The starting design is a 116-residue nanobody directed at RraB, a ribonuclease E inhibitor from Hyphomicrobiales (possibly just one domain of it).

Target: MSLLDENTAILMKFEAEGKDLSSMKLIDFSHLFADVASANRFAADAEAEGFKIAVDQSHSSEHTWDVTASKVLLPSADAITEAEAQLSTLAEFHQGYADGWGLFNSW

Starting nanobody: QVQLQESGGGLVQAGGSLRLSCVASGRTSSIYSMVWFRQAPGKERKFVAAIRNGRTDYAESVKGRFTISRDNAKNTVHLQMNSLKPEDTAVYYCHSETFRYGDEYWGKGTQVTVSS

In silico complex, binder last:
Amino acid sequence: MSLLDENTAILMKFEAEGKDLSSMKLIDFSHLFADVASANRFAADAEAEGFKIAVDQSHSSEHTWDVTASKVLLPSADAITEAEAQLSTLAEFHQGYADGWGLFNSW
Amino acid sequence: QVQLQESGGGLVQAGGSLRLSCVASGRTSSIYSMVWFRQAPGKERKFVAAIRNGRTDYAESVKGRFTISRDNAKNTVHLQMNSLKPEDTAVYYCHSETFRYGDEYWGKGTQVTVSS
């Protein structure tokens, strides 16, 4: 199953649950790195691409860093997949990897 | 599956403090967010505070009095509640949402009662 197919299915599920996907939403893309220097290099590249960045040390290992790249997007499968793929490529270049995405839900 | 269990509720006088805990178990690596909600009798469930990968958000009514934090294991979140008011009386629920699929899980709640 492609990334696009998977994200399409996820968004269909969200619509079936009654989530509003017709307006811009904050979407968080999470990435893991083995050291802070690599995390910071990824963060700079992702910020240059228009993402807001939060860098945090993972609780499961003192040597693991979690970098969240966030952007306000209209939540379509194409837009989410494009951002996810772009960030995954940047993360891999800096010896990290993608760890998932979350749709910010208003409460 | 994710299971959530709250603790730390009780009876406290106005101006006092309580610390709530929510322990997550199961597939905890899938958790995107941990959120506290509260529900007073006969009222709608209302947002209190959230933590998502280190970012925190608070309802306006609790800013400066409540602090959400995650311990090093990231499987436990805490809600430090200071300067408590009778209006804070409610059942407090822990909630989580997963990455990608947004599956939601709720704890059973813990009662907080603030007497004047």
């Amino acid at each position: 199953m492609s990334l696009l197919d998977e994200n399409t299915a996820i968004l269909m599920k969200f619509e079936a649950e009654g989530k509003d996907l017709s307006s811009m939403k904050l979407i968080d893309f999470s990435h893991l790195f083995a050291d802070v220097a690599s995390a910071n290099r990824f963060a700079a590249d992702a910020e240059a691409e228009g993402f807001k960045i939060a860098v945090d040390q993972s609780h499961s290992s003192e040597h693991t860093w979690d970098v969240t790249a966030s952007k306000v997007l209209l939540p379509s499968a194409d837009a989410i997949t494009e951002a996810e793929a772009q960030l995954s490529t940047l993360a891999e270049f800096h010896q990290g990897y993608a760890d998932g995405w979350g749709l910010f839900n208003s409460w | 599956q994710v299971q959530l269990q709250e603790s730390g509720g009780g009876l406290v006088q106005a101006g006092g403090s309580l610390r709530l805990s929510c322990v997550a178990s199961g597939r905890t690596s899938s958790i995107y967010s941990m959120v506290w909600f509260r529900q007073a009798p006969g009222k709608e469930r209302k947002f209190v505070a959230a933590i998502r990968n280190g970012r925190t958000d608070y309802a306006e009514s609790v800013k400066g009095r409540f602090t959400i934090s995650r311990d090093n294991a990231k499987n436990t979140v805490h809600l430090q509640m200071n300067s408590l008011k009778p209006e804070d009386t409610a059942v407090y629920y822990c909630h989580s949402e997963t990455f990608r699929y947004g599956d939601e899980y709720w704890g059973k709640g813990t009662q907080v009662t603030v007497s004047s």

Numbering is sequential along each chain, with no antibody scheme. All structures and binding effects here come from computation, and none has been measured.

The nanobody's CDR3 lies along the target's G100 and W101 and reaches helical residues E6, I10, K13 and E84. CDR1 and CDR2 meet neighboring strands, while the binder's V35, F37, F47 and A50 gather around the target's W107. Each candidate edits the best design so far and is compared with it, and its edits carry forward only if it does better.

## Candidate 1: two aspartates

Binder D57 grazes the target's F104, and binder D103 forms a salt bridge with K13. Up, down, or flat: predicted binding after D57->G + D103->N?

Result: Down, sharply. No reliable pose emerges. Losing the charge opposite K13 may matter, though the glycine could also contribute.

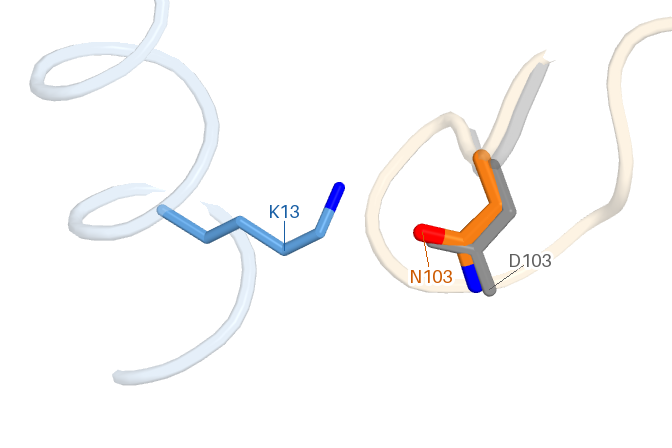
D103->N near target K13, with the variant laid onto the earlier pose (old side chain gray, new one orange, target residues blue). Dashes in these pictures mark polar contacts in a single prediction; some don't hold up in repeat predictions, and the text doesn't count them.

## Candidate 2: trading tyrosines

Binder N53 hydrogen-bonds to the target's T68. Binder Y101 rests on I10 and hydrogen-bonds to E6 and, through backbone, K13. What is the expected affinity change for N53->Y + Y101->V?

Result: A decrease. Y53 only skims target D56 and D66, and V101 keeps just the I10 contact. Binder R100 also loses its bridge to E84. These polar losses probably outweigh new contacts with target F104.

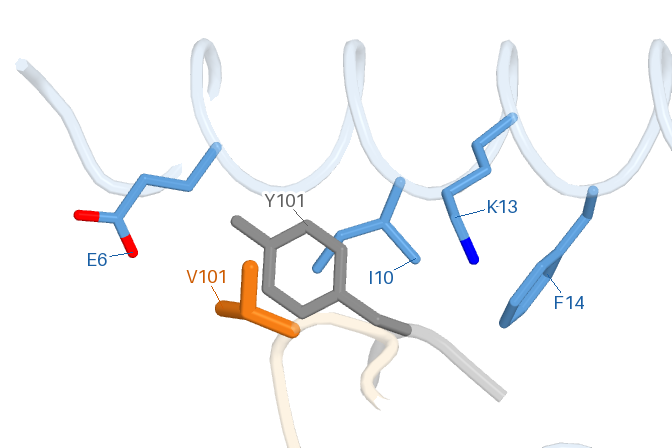
Y101->V beside target E6, I10, K13 and F14.

## Candidate 3: greasier side chains

Binder R52 leans on the target's F104. Binder R100 pairs with E6 and E84, and its neighbor Y101 bonds to E6. Does R52->L + R100->F + Y101->F weaken predicted binding?

Result: Yes, greatly. The complex has no dependable pose. Neither phenylalanine can bond to the target's glutamates, a plausible cause, though no edit is isolated.

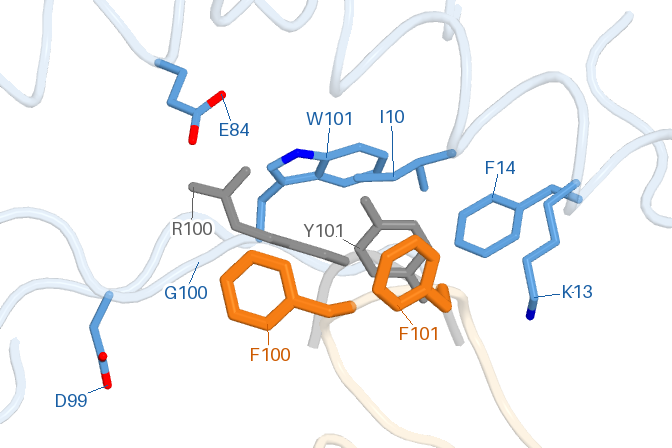
R100->F + Y101->F among target I10, K13, F14, E84 and W101.

## Candidate 4: leucine and valine

Again, binder R52 touches target F104, and binder Y101 meets E6, I10 and K13. Up, down, or flat: modelled binding after R52->L + Y101->V?

Result: Far down. L52 still touches F104, and V101 nestles against target I10, F14 and W101, but its bonds to E6 and K13 are gone. The added hydrophobic contact apparently cannot offset what the pair gives up.

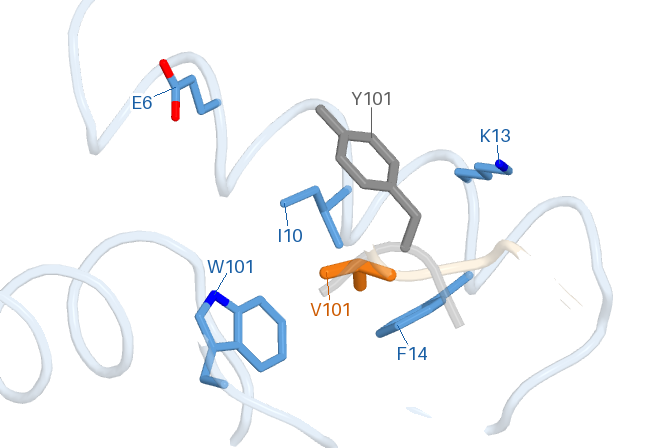
Y101->V with target E6, I10, K13, F14 and W101.

## Candidate 5: the base of CDR3

Binder E97 only brushes the target's K19 and N105. What is the expected affinity change for E97->F?

Result: A large decrease. No convincing pose remains. Such light contacts do not explain this, but a rigid ring might crowd the loop's base.

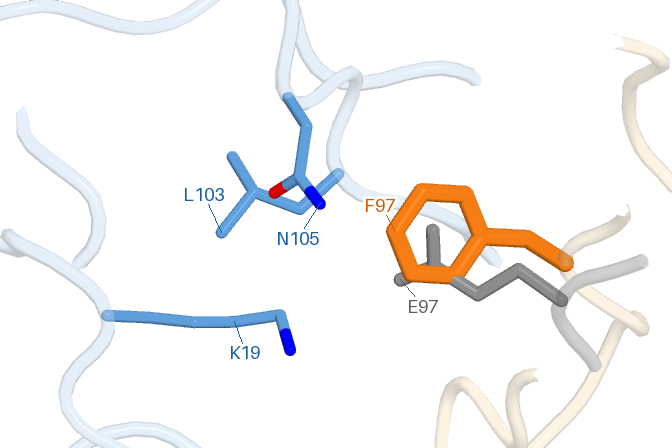
E97->F near target K19, L103 and N105.

## Candidate 6: a larger ring

Binder Y101 lies against the target's helix at I10, with hydrogen bonds to E6 and K13. Does Y101->W weaken predicted binding?

Result: No, it strengthens it, and the edit is kept. The tryptophan spreads over target E6, A9, I10 and K13, preserving the backbone bond to K13. Covering more of the helix seems to repay the lost hydrogen bond to E6.

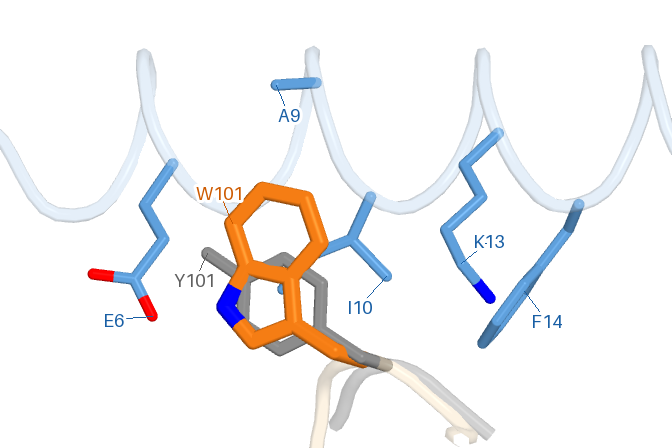
Y101->W against target E6, A9, I10, K13 and F14.

## Candidate 7: proline in CDR3

In the best design so far, binder D103 makes only glancing contact with target K13. Up, down, or flat: predicted binding after D103->P?

Result: Down, steeply. The model finds no trustworthy pose. Proline removes a negative charge near the lysine and restricts the backbone, and either could unsettle CDR3.

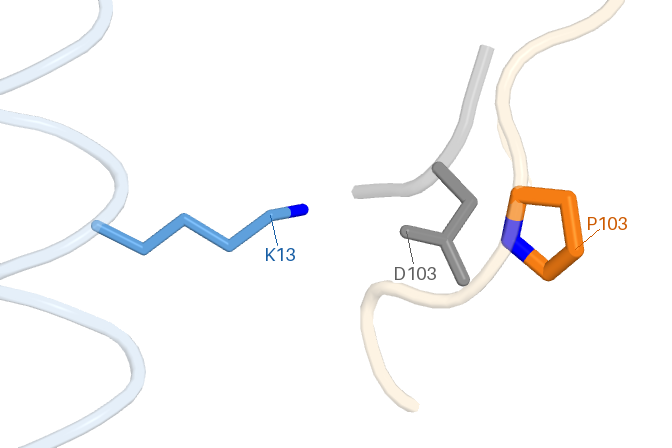
D103->P next to target K13.

## Candidate 8: all three loops

Binder I31 makes a backbone hydrogen bond with target H59, and binder R52 touches F104. Binder R100 bridges E6 and E84 and pairs backbones with the target's W101. What is the expected affinity change for I31->G + R52->G + R100->P?

Result: A large decrease, with no reliable pose. Proline offers neither a charge nor a backbone NH, which likely hurts here, but the glycines may share the blame.

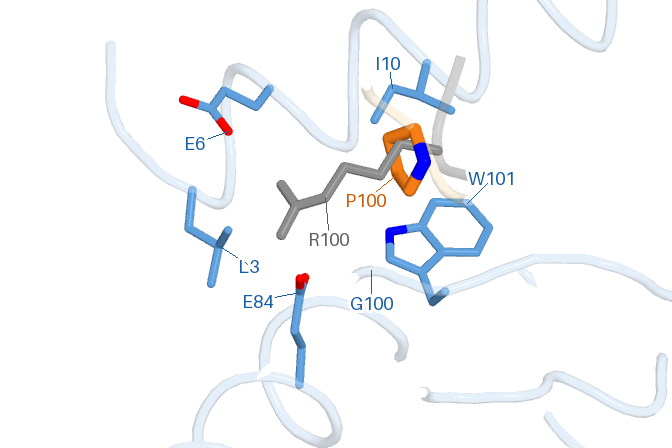
R100->P among target L3, E6, I10, E84, G100 and W101.

## Candidate 9: positions 57, 97 and 99

Binder D57 has no lasting target contact, binder E97 now pairs with K19, and binder F99 lies on the target's S30, G100 and W101. Does D57->E + E97->Y + F99->P weaken predicted binding?

Result: Yes, severely. No pose is dependable. Removing the ring at 99 and adding one at 97 are both suspects, and this candidate cannot separate them.

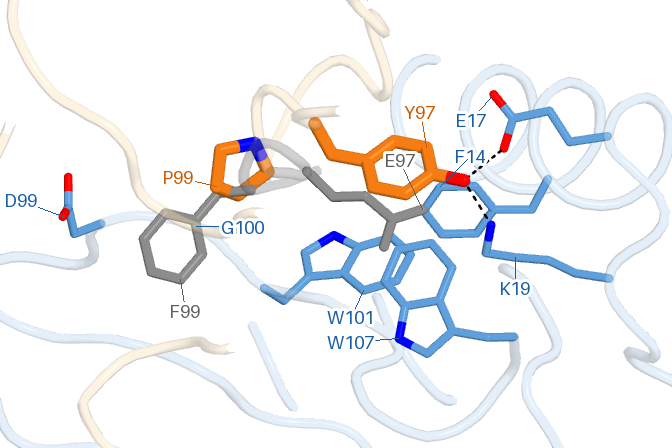
F99->P + E97->Y near target K19, D99, G100 and W101.

## Candidate 10: around CDR2

Binder A50 now has no consistent target contact. Binder R55 forms a salt bridge with target D28 and a hydrogen bond with S70. Up, down, or flat: computed binding after A50->S + R55->Q?

Result: Up, and both edits carry forward. S50 makes no steady contact, Q55 settles on target A54, and binder R52 takes over the bridge to D28. Binder T28 also gains a backbone bond with H59. One arginine may serve this aspartate better than two competing ones, though neither edit is tested alone.

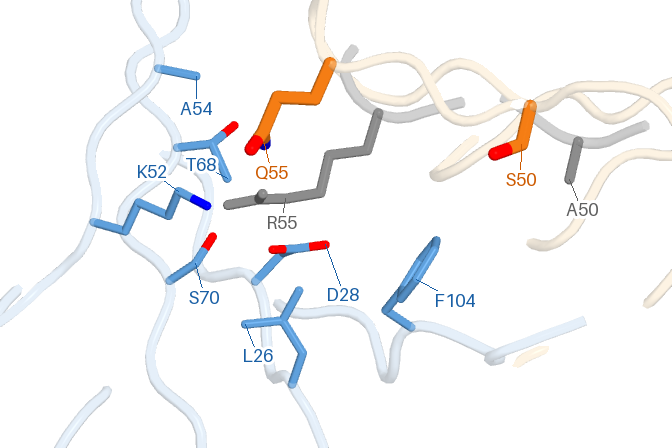
R55->Q + A50->S with target L26, D28, A54, S70 and F104.

## Candidate 11: adding a hydroxyl

Binder F99 covers the target's S30, G100 and W101. What is the expected affinity change for F99->Y?

Result: None to speak of, so F99 stays. Tyrosine touches the same residues, suggesting that the ring does the work and the hydroxyl adds little.

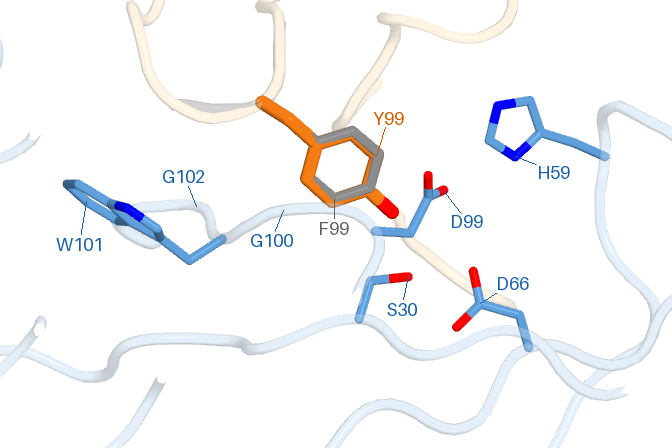
F99->Y over target S30, G100 and W101.

## Candidate 12: removing a hydroxyl

Binder Y32 hydrogen-bonds to target D28 and sits against D28, G102 and L103. Does Y32->F weaken predicted binding?

Result: Yes, by a lot. The packing survives, but the bond to D28 goes, as do binder contacts with target A54, D56 and H59. This hydroxyl probably helps position the surrounding loops.

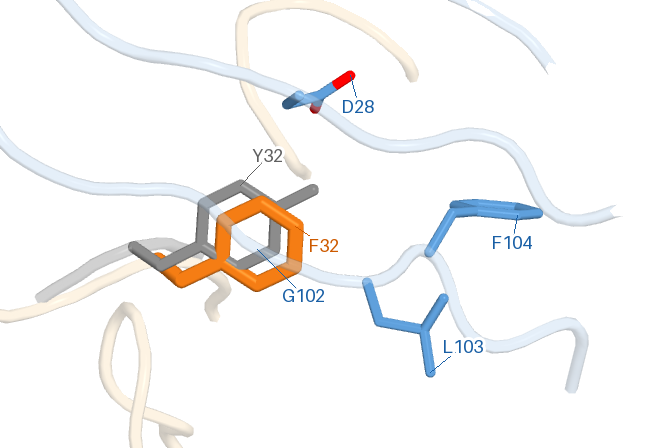
Y32->F beside target D28, G102, L103 and F104.

## Candidate 13: histidine in CDR2

Binder R52 now both bridges to target D28 and rests on F104. Up, down, or flat: predicted binding after R52->H?

Result: Down. Histidine retains F104 but loses D28, and nearby contacts with target D56 and D66 slip. It is probably too short and too weakly charged to do both of arginine's jobs.

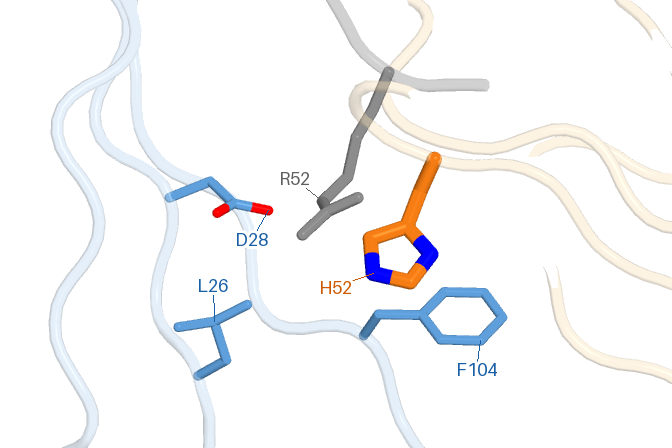
R52->H with target L26, D28 and F104.

## Candidate 14: swapping sizes

Binder V35 now only grazes target W107, while binder F99 lies on S30, G100 and W101. What is the expected affinity change for V35->F + F99->V?

Result: A large decrease. No credible pose is found. Valine may leave the target's strand surface uncovered, or the new ring may crowd W107.

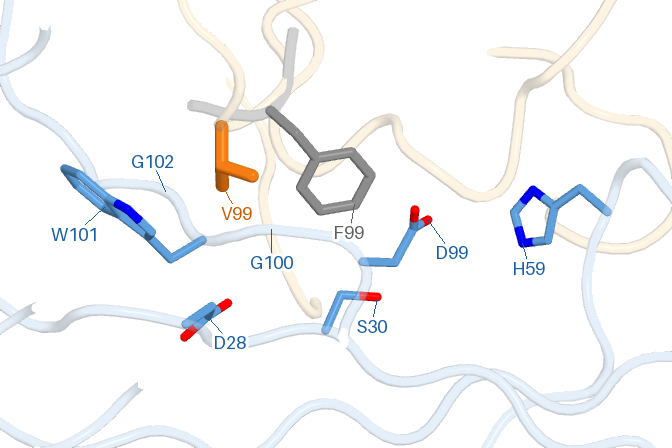
F99->V near target S30, G100, W101 and G102.

## Candidate 15: leucine at 97

Binder E97 currently hydrogen-bonds to the target's N105. Does E97->L weaken predicted binding?

Result: No, binding looks unaffected, and E97 stays. Leucine just skims target L103, and some contacts around H59 fade. The acid seems dispensable, so the earlier trouble with phenylalanine may reflect its size and shape.

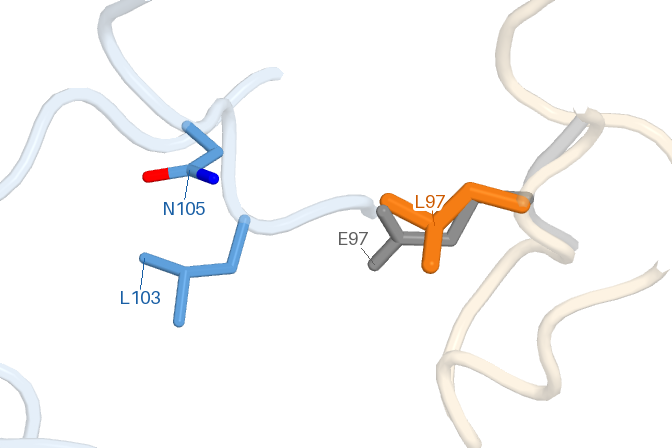
E97->L beside target L103 and N105.

## Candidate 16: histidine, arginine, methionine

Binder Y32 bonds to target D28, binder G54 makes a backbone bond with D56, and binder F99 covers S30, G100 and W101. Up, down, or flat: modelled binding after Y32->H + G54->R + F99->M?

Result: Well down. Yet H32 still bonds to D28, R54 forms a salt bridge with D56, and M99 keeps the same neighbors. Some contacts with target A54, H59 and D66 disappear, but the contacts alone do not explain so large a drop.

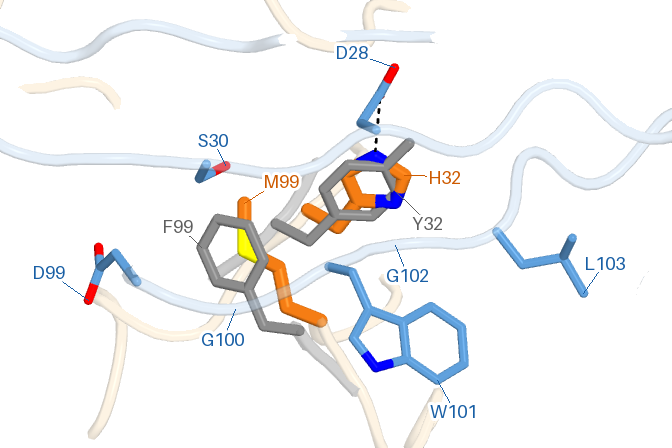
Y32->H + F99->M with target D28, S30, G100, W101, G102 and L103.

## Candidate 17: two lysines and an asparagine

Binder S33 has no steady partner, and binder N53 hydrogen-bonds to target D66 and T68. Binder R100 bridges to E6 and lies along the target's I10, G100 and W101. What is the expected affinity change for S33->N + N53->K + R100->K?

Result: An increase, and all three edits are kept. N33 brushes target W107, K53 forms salt bridges with D66 and D99, and K100 engages both E6 and E84 while still pairing backbones with target W101. Better charge matching is a likely reason, though no single edit can claim the gain.

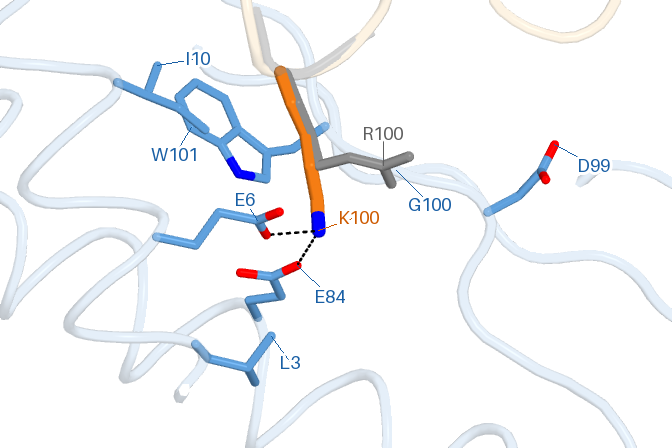
R100->K among target E6, I10, E84 and W101.

## Candidate 18: glycine in, glycine out

Binder S50 lightly touches target W107, and binder G54 lightly touches D56. Does S50->G + G54->W weaken predicted binding?

Result: Yes, it does. G50 stays near W107, but W54 finds no steady partner. Binder F37, K53 and Q55 lose their packing on target W107, D66 and A54, respectively. Replacing glycine with something bulky may distort the CDR2 turn.

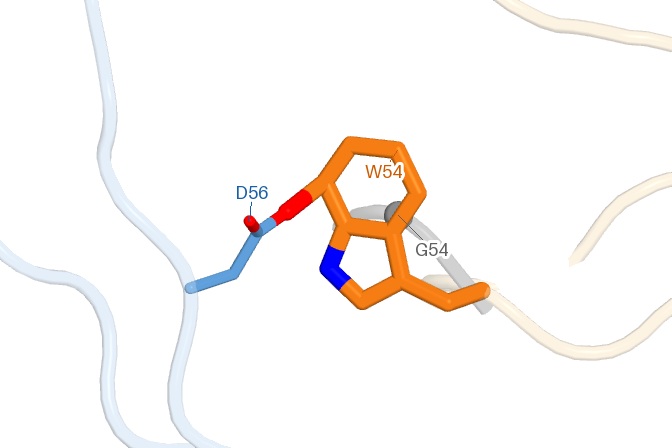
G54->W near target D56.

## Candidate 19: serine at 100

Binder K100 bridges the target's E6 and E84, rests on I10 and W101, and pairs backbones with that tryptophan. Up, down, or flat: predicted binding after K100->S?

Result: Down, heavily. Serine keeps the backbone pairing and adds its own bond to target W101, but loses the salt bridges and packing. This isolated edit suggests the site needs a long, positively charged side chain.

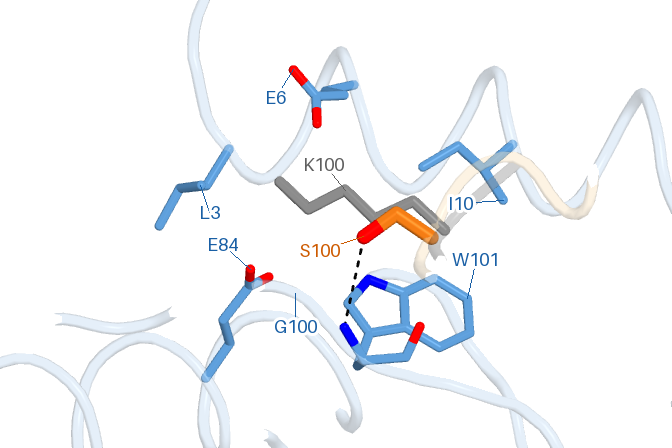
K100->S with target E6, I10, E84 and W101.

## What this target wants

The best design overall is candidate 17, carrying S33->N + A50->S + N53->K + R55->Q + R100->K + Y101->W. It is predicted to bind far better than the start, with a confidently modelled interface.

Final nanobody: QVQLQESGGGLVQAGGSLRLSCVASGRTSSIYNMVWFRQAPGKERKFVASIRKGQTDYAESVKGRFTISRDNAKNTVHLQMNSLKPEDTAVYYCHSETFKWGDEYWGKGTQVTVSS

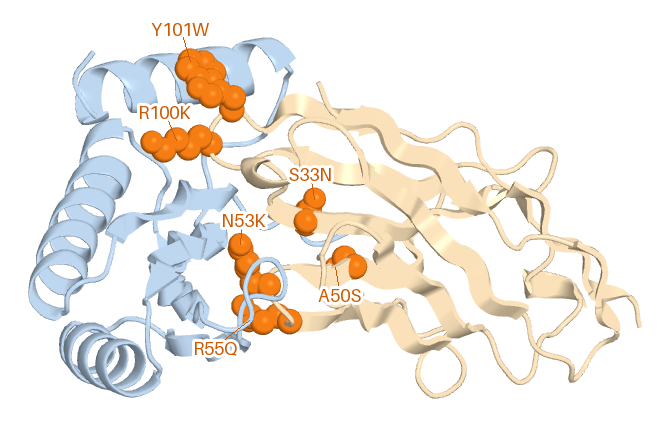
The final complex, with the target pale blue, the binder pale orange and side chains that differ from the start shown as orange spheres.

The predictions favor positive charges facing the target's acids. Binder position 100 wants lysine or arginine between E6 and E84, with its backbone free to pair with target W101. Binder 52 wants arginine to reach both D28 and F104. Lysine at binder 53 suits D66 and D99, though that edit, like glutamine at 55, appears only in combination.

They also favor well-placed rings on the binder: tryptophan at 101 across the target's helix, phenylalanine or tyrosine at 99 over S30 and G100, and tyrosine at 32, with its hydroxyl on D28. The binder's V35, F37 and F47 cradle target W107 in the final model, and binder D103 pairs with K13.

The changes to avoid, by these predictions, are prolines in CDR3, aromatic rings at binder 97, and losing the positive charge at 52 or 100. With less certainty, since they come only alongside other edits, the same goes for bulky residues at binder 54 and small ones at 99 or 101.